# Nanobody Recognition of a VRR-NUC Domain

The surface covered by the nanobody combines an exposed strand, two helices with neighbouring loops, and the C-terminal tail. It belongs to a VRR-NUC domain-containing protein from a Candidatus Bathyarchaeota archaeon. All structures and binding outcomes here are computed, not measured.

Target sequence: MSKHRQAARIDANEKEIVKALRKIPNVTVQQGHDDLLCGYKGVTYWFEIKDPDKVFNKDGGFKKGAIKPSQEKLLENWTGHYQIVWELDQILKAMGICGT

Starting nanobody: EVQLVESGGGTVQPGGSLRLSCEVSGTISEIFFMGWDRQAPGKQRELVATIDDDGRTAYADSVKGRFAISRDKDKNTVYLEMNNLKPEDTAVYYCDVLSTDEDVSGAYISWGQGTQVTVSS

Folding the sequences together gives this model.
Amino acid sequence: MSKHRQAARIDANEKEIVKALRKIPNVTVQQGHDDLLCGYKGVTYWFEIKDPDKVFNKDGGFKKGAIKPSQEKLLENWTGHYQIVWELDQILKAMGICGT
Amino acid sequence: EVQLVESGGGTVQPGGSLRLSCEVSGTISEIFFMGWDRQAPGKQRELVATIDDDGRTAYADSVKGRFAISRDKDKNTVYLEMNNLKPEDTAVYYCDVLSTDEDVSGAYISWGQGTQVTVSS
């Protein structure tokens, strides 16, 4: 009799997010100090990973100081793909990595 | 929830072959990749092979040319053909999948309990 699945949600933990992304063929990941550059099918994506427990208020808004001024400037002005994320699913969706 | 059913492990002599299978089922919205890891006693779990939705593959250097991963999309099943097996291939082999669940947000990596492959000299 086969064993049941074991599973782990991949969120907030940059190490586990990077580990999962590197298992996807044709995805490259370059880790920066607090950010990731991900390559997929000729496009580069720039992600900032935040821990939702540290960045969101109880009402769902961002805590004061959760988004740095430099990051706010990037969100407003960067003409490539820059995105703040807290779980792997957001990264997969942004990169157009689709399953069936 | 996602269920994984692994099969095909066993004991073989060096130079032998095995075919591992893993069927993934349950409340699945999307599967992004399927693959195999392995863990030998006293060692860290390591990637063996992966295959994505487009059929692209990746292999550990230690198994290139000897192992082949393939997928049957209709059955959500992944296979690992292992040829020219060596004693150092002895390990528990785990099927894993990166997927979404239609009822729960977020992406999950899921894995089975593993199947033992033993290559005895």

Numbering is sequential along each chain, without an antibody scheme. Initially, the binder's CDR3 and adjoining framework pair with the target backbone from Gln6 to Ile10, while CDR1 and CDR2 cover the tail and the region around target Pro25. Binder Asp37 and Asp96 form salt bridges with target Lys23. Each candidate adds one binder mutation to the template, the best design so far.

## 1. Threonine 50 to isoleucine

In CDR2, Thr50 hydrogen-bonds to the backbone of target Lys23 and rests against that residue and Pro25. Mutation to isoleucine probably impairs binding.

No reliable pose emerges. Isoleucine lacks a hydroxyl, so loss of the hydrogen bond is a plausible cause.

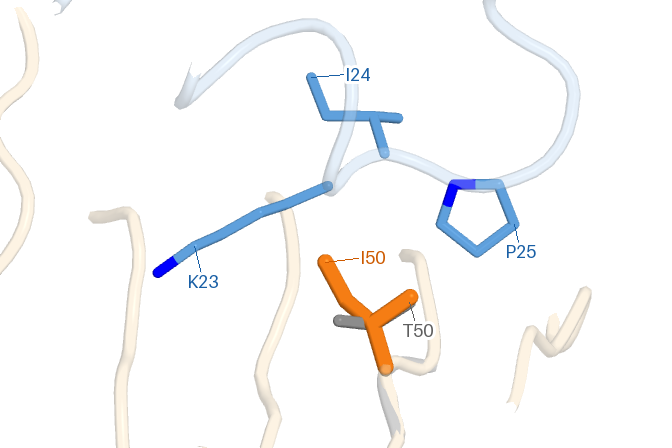
Threonine 50 (gray) to isoleucine (orange), overlaid on the template's pose, with target Lys23, Ile24 and Pro25 (blue). The close-ups each come from a single predicted structure, whose polar contacts are dashed; the text goes by what most predictions agree on, which may be fewer bonds.

## 2. Serine 29 to asparagine

Ser29 in CDR1 only grazes target Thr100. Swapped into the template, asparagine does not appreciably alter predicted binding, and serine stays.

The new side chain is equally peripheral, which suggests that neither small polar residue contributes much.

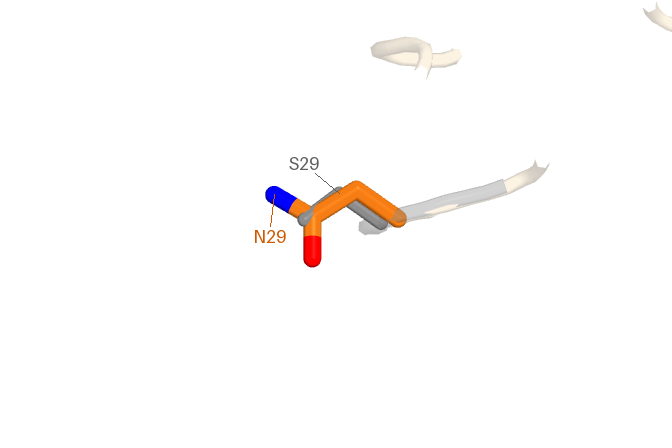
Serine 29 to asparagine, with no target residue near enough to draw.

## 3. Phenylalanine 33 to glutamine

The ring of CDR1 Phe33 lies against target Lys23 and Ile24. The prediction for glutamine is a loss of binding.

This candidate cannot be placed with confidence. A flexible amide is presumably a poor replacement for the broad nonpolar face covering the end of this target helix.

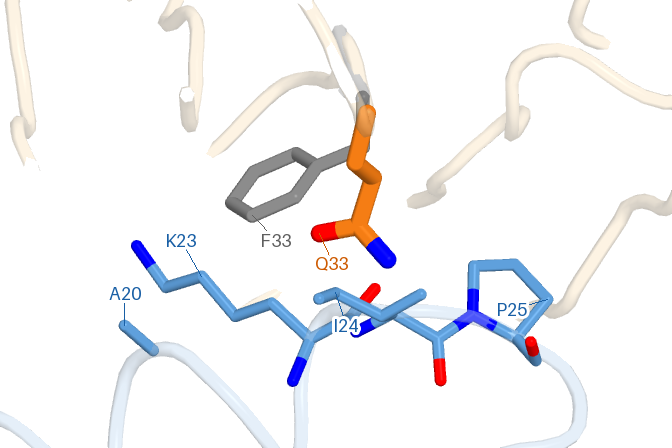
Phenylalanine 33 to glutamine, overlaid on the template's pose, with target Ala20, Lys23, Ile24 and Pro25.

## 4. Glycine 106 to leucine

Gly106 in CDR3 sits just within reach of target Arg9, Glu87 and Asp89. Once leucine is in the sequence, affinity is expected to be lower.

The resulting contacts are uncertain. The loop may need glycine's backbone freedom, or may lack room for a large side chain.

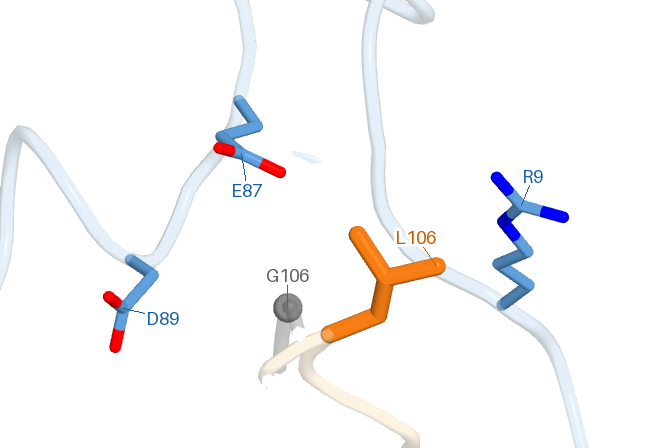
Glycine 106 to leucine, with target Arg9, Glu87 and Asp89.

## 5. Isoleucine 109 to lysine

CDR3 Ile109 pairs with the backbone of target Ala8 and touches target Ile10 and Lys23. Lysine is a predicted loss for binding.

No dependable arrangement is found, but a positive charge seems ill suited to a site between a hydrophobic residue and another lysine.

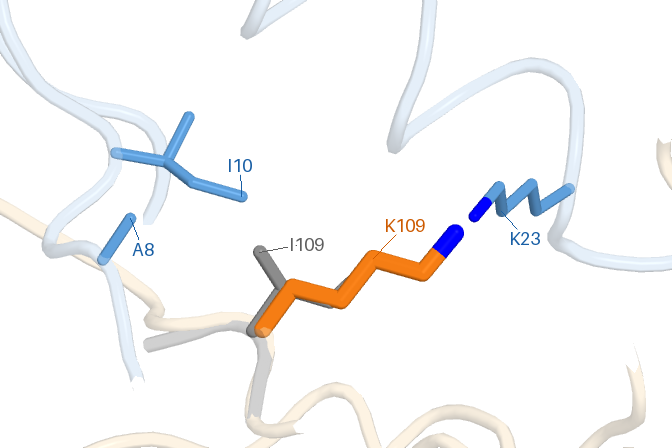
Isoleucine 109 to lysine, overlaid on the template's pose, with target Ala8, Ile10 and Lys23.

## 6. Leucine 98 to glutamine

Leu98 in CDR3 meets Leu88 on a target helix. Glutamine probably weakens binding.

The pose is unresolved, although the likely cost is that of burying a polar amide where two leucines otherwise exclude water.

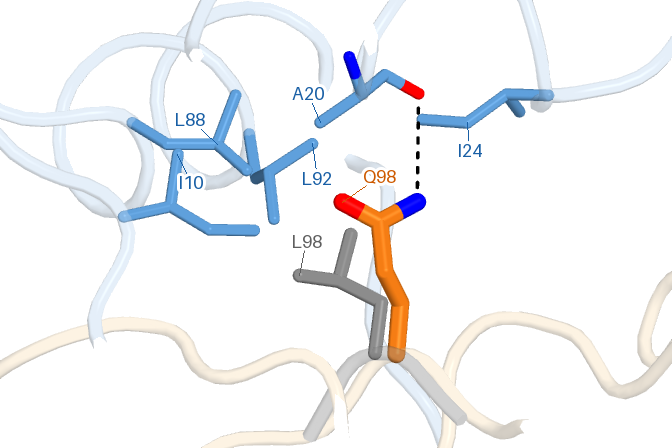
Leucine 98 to glutamine, with target Ile10, Ala20, Ile24, Leu88 and Leu92.

## 7. Isoleucine 51 to leucine

Ile51 in CDR2 has only marginal contact with target Pro25. Introduced into the template, leucine impairs modelled binding.

The candidate has no trustworthy pose, and so slight an original contact does not explain the result. Isoleucine's branching may help support CDR2 from within.

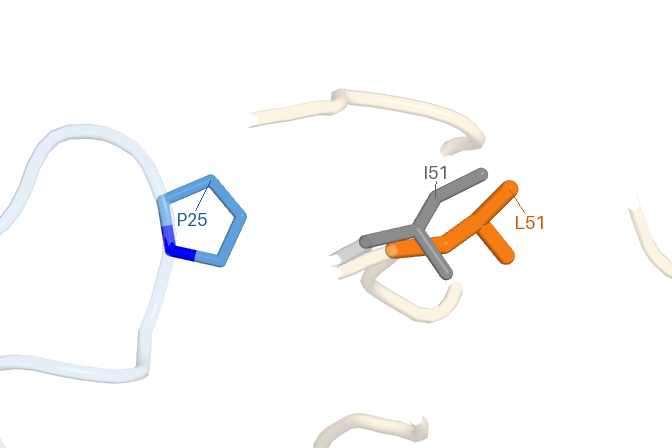
Isoleucine 51 to leucine, with target Pro25.

## 8. Alanine 107 to valine

Ala107 in CDR3 shares a backbone hydrogen bond with target Ile10 and contacts target Leu88 and Asp89. The computed outcome for valine is a gain in binding, and this candidate becomes the template.

Val107 keeps those contacts and also reaches target Leu92, so its extra methyl groups probably fill hydrophobic space along the helix. Elsewhere, binder Asp53 gains a hydrogen bond to the backbone of target Thr100.

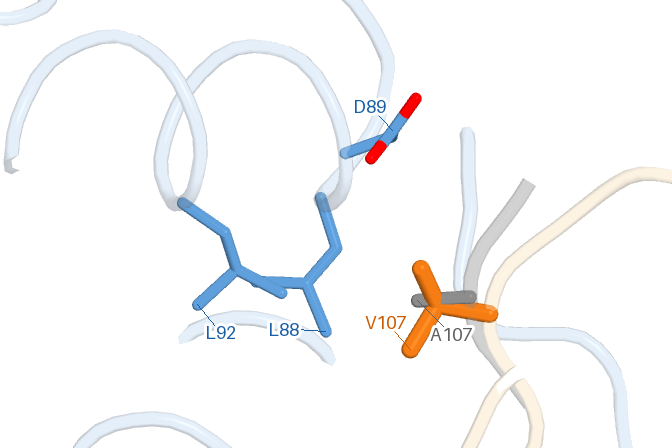
Alanine 107 to valine, with target Leu88, Asp89 and Leu92.

## 9. Arginine 56 to aspartate

In the template, CDR2 Arg56 brushes target Pro25 and Asn26. With aspartate in place, predicted affinity is higher, and the mutation is carried forward.

Asp56 hydrogen-bonds to target Asn26. The charge reversal may also relieve repulsion, since the arginine lies near target Lys41 in the starting complex.

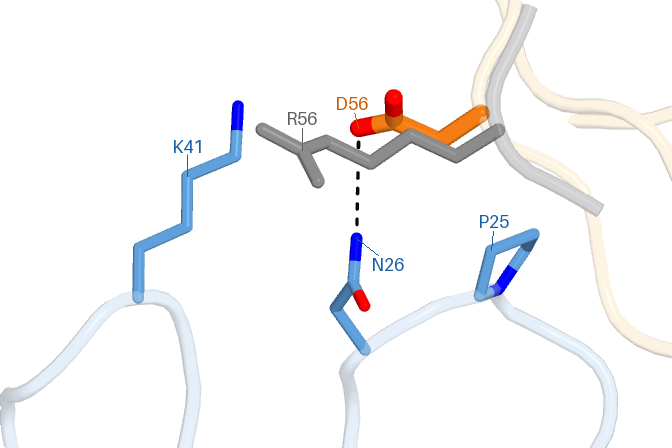
Arginine 56 to aspartate, with target Pro25, Asn26 and Lys41.

## 10. Glycine 106 to glutamate

Binder Gly106 now has just a faint contact with target Arg9. Glutamate is a large predicted loss for binding.

Glu106 lies against Arg9 and forms a salt bridge with it, but binder Tyr108 loses its packing on target Ala8. Since leucine also fares poorly, glycine probably permits a loop conformation worth more than the added charge pair.

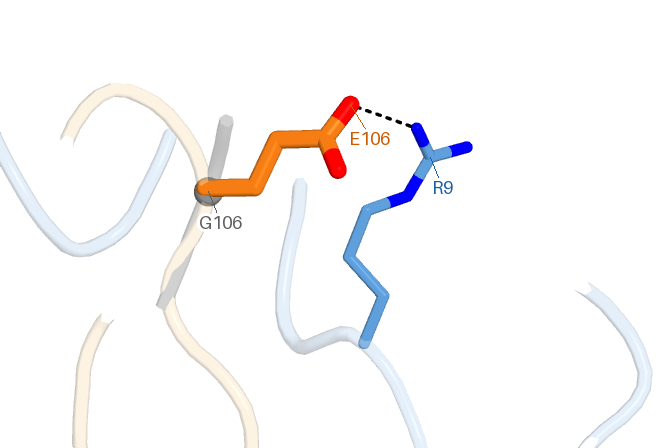
Glycine 106 to glutamate, with target Arg9.

## 11. Isoleucine 109 to phenylalanine

Binder Ile109 currently rests on target Ala8 and Ile10, with a backbone hydrogen bond to the former. Phenylalanine probably impairs binding severely.

Phe109 retains that bond and contacts target Ile10 and Lys23, but neither it nor binder Tyr108 packs against Ala8. Together with the lysine result, this suggests that the site needs a compact shape as well as hydrophobicity.

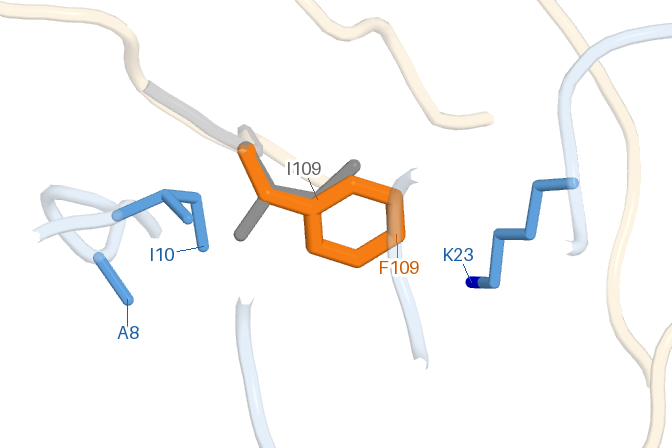
Isoleucine 109 to phenylalanine, with target Ala8, Ile10 and Lys23.

## 12. Aspartate 53 to asparagine

Asp53 in CDR2 contacts target Gly99 and Thr100, hydrogen-bonding to the latter's side chain and backbone. Substituting asparagine boosts predicted binding, giving a new template.

Asn53 still touches both residues but bonds instead to the backbone of target Cys98, while binder framework Arg71 gains a bond to the Thr100 backbone. The amide, a hydrogen-bond donor unlike aspartate, may seat the tail better, and removing a negative charge near the target's C-terminus may also help.

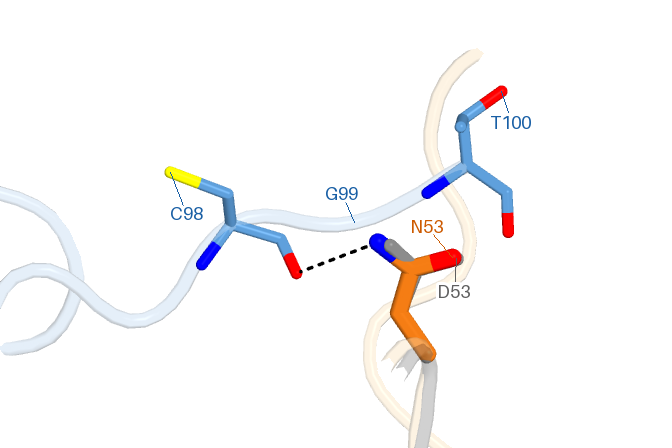
Aspartate 53 to asparagine, with target Cys98, Gly99 and Thr100.

## 13. Threonine 57 to arginine

Thr57 in CDR2 scarcely reaches target Pro25. The binding prediction for arginine is essentially no change, so the template stands.

Arg57 makes the same glancing contact, and its added length presumably extends into solvent.

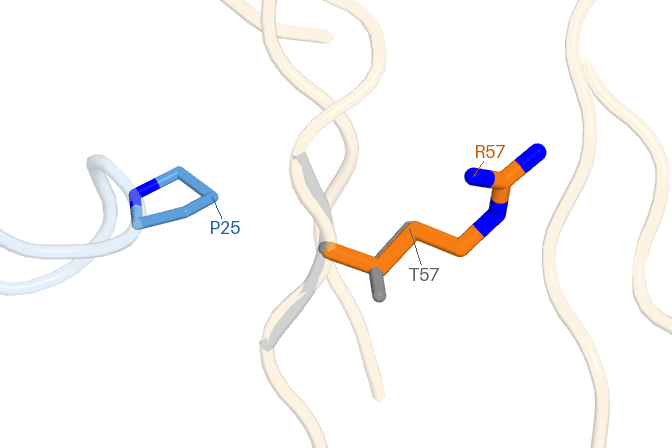
Threonine 57 to arginine, with target Pro25.

## 14. Alanine 58 to lysine

CDR2 Ala58 sits against target Pro25. Once lysine is present, expected affinity is about the same, and alanine is retained.

Lys58 keeps the proline contact and adds a hydrogen bond to the backbone of target Arg22. The cost of ordering and partly desolvating a long side chain may cancel the benefit.

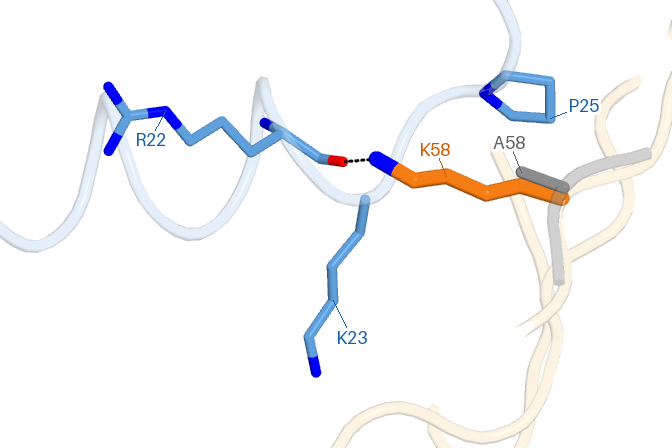
Alanine 58 to lysine, with target Arg22, Lys23 and Pro25.

## 15. Aspartate 52 to leucine

Asp52 in CDR2 also lies against target Pro25. Leucine is a major loss for computed binding.

Leu52 touches target Ile24 as well as Pro25, but binder Asp56 and Arg71 lose their hydrogen bonds to target Asn26 and Thr100, and binder Val107 parts from target Leu92. Accommodating leucine apparently shifts the wider interface.

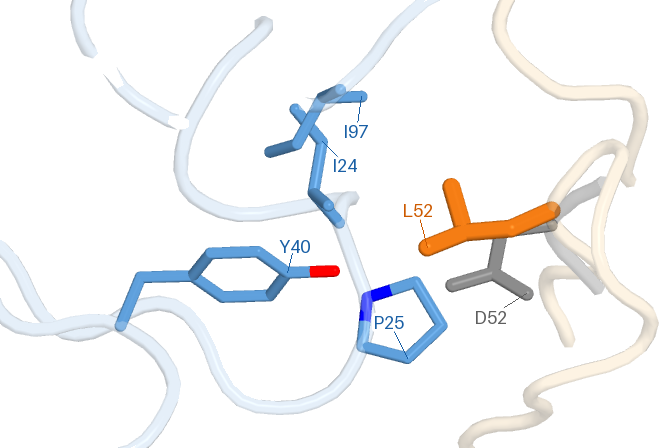
Aspartate 52 to leucine, with target Ile24, Pro25, Tyr40 and Ile97.

## 16. Asparagine 53 to alanine

Binder Asn53 bonds to the backbone of target Cys98 and contacts Gly99 and Thr100 beside it. Alanine is predicted to be roughly binding-neutral and is not adopted.

Ala53 keeps only the Gly99 contact, while binder Ile109 regains packing on target Ala8. The Cys98 bond thus seems dispensable, and asparagine's advantage over aspartate may owe more to removal of the charge.

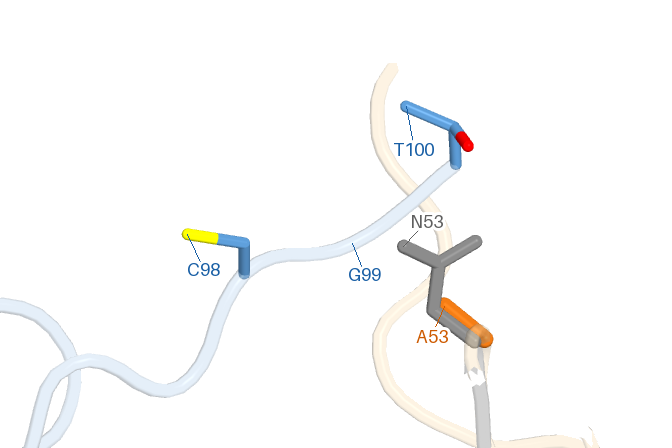
Asparagine 53 to alanine, with target Cys98, Gly99 and Thr100.

## The final design and the target's preferences

The best design is candidate 12, which combines alanine 107 to valine, arginine 56 to aspartate and aspartate 53 to asparagine. Its predicted binding is far better than that of the starting nanobody, and its interface is modelled with confidence.

Final nanobody: EVQLVESGGGTVQPGGSLRLSCEVSGTISEIFFMGWDRQAPGKQRELVATIDNDGDTAYADSVKGRFAISRDKDKNTVYLEMNNLKPEDTAVYYCDVLSTDEDVSGVYISWGQGTQVTVSS

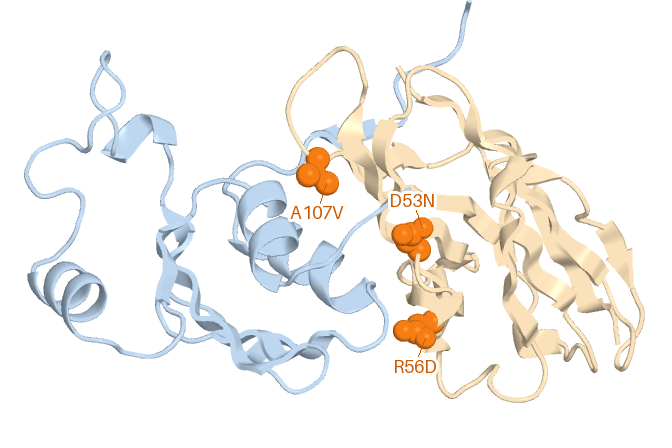
The final complex, with the target pale blue, the binder pale orange, and the Asn53, Asp56 and Val107 side chains as orange spheres.

The predictions favor a binder that pairs with the target strand through the backbones of residues 107, 109 and 111, and covers the adjacent nonpolar surface with Phe33, Leu98, Val107 and Ile109. Target Lys23 is held by the hydrogen bond from binder Thr50 and by salt bridges from binder Asp37 and Asp96, although those two are untested. In CDR2, they favor aspartate at 52 and 56, near target Pro25 and Asn26, and a neutral residue at 53, facing the tail.

They disfavor polar replacements at binder positions 33, 98 and 109, an aromatic ring at 109, and larger hydrophobic residues at 50 and 52. Gly106 and Ile51 appear best preserved, while the mutations tried at 29, 57 and 58 make little difference. Added contacts seem to improve predicted binding only when the surrounding interface stays intact.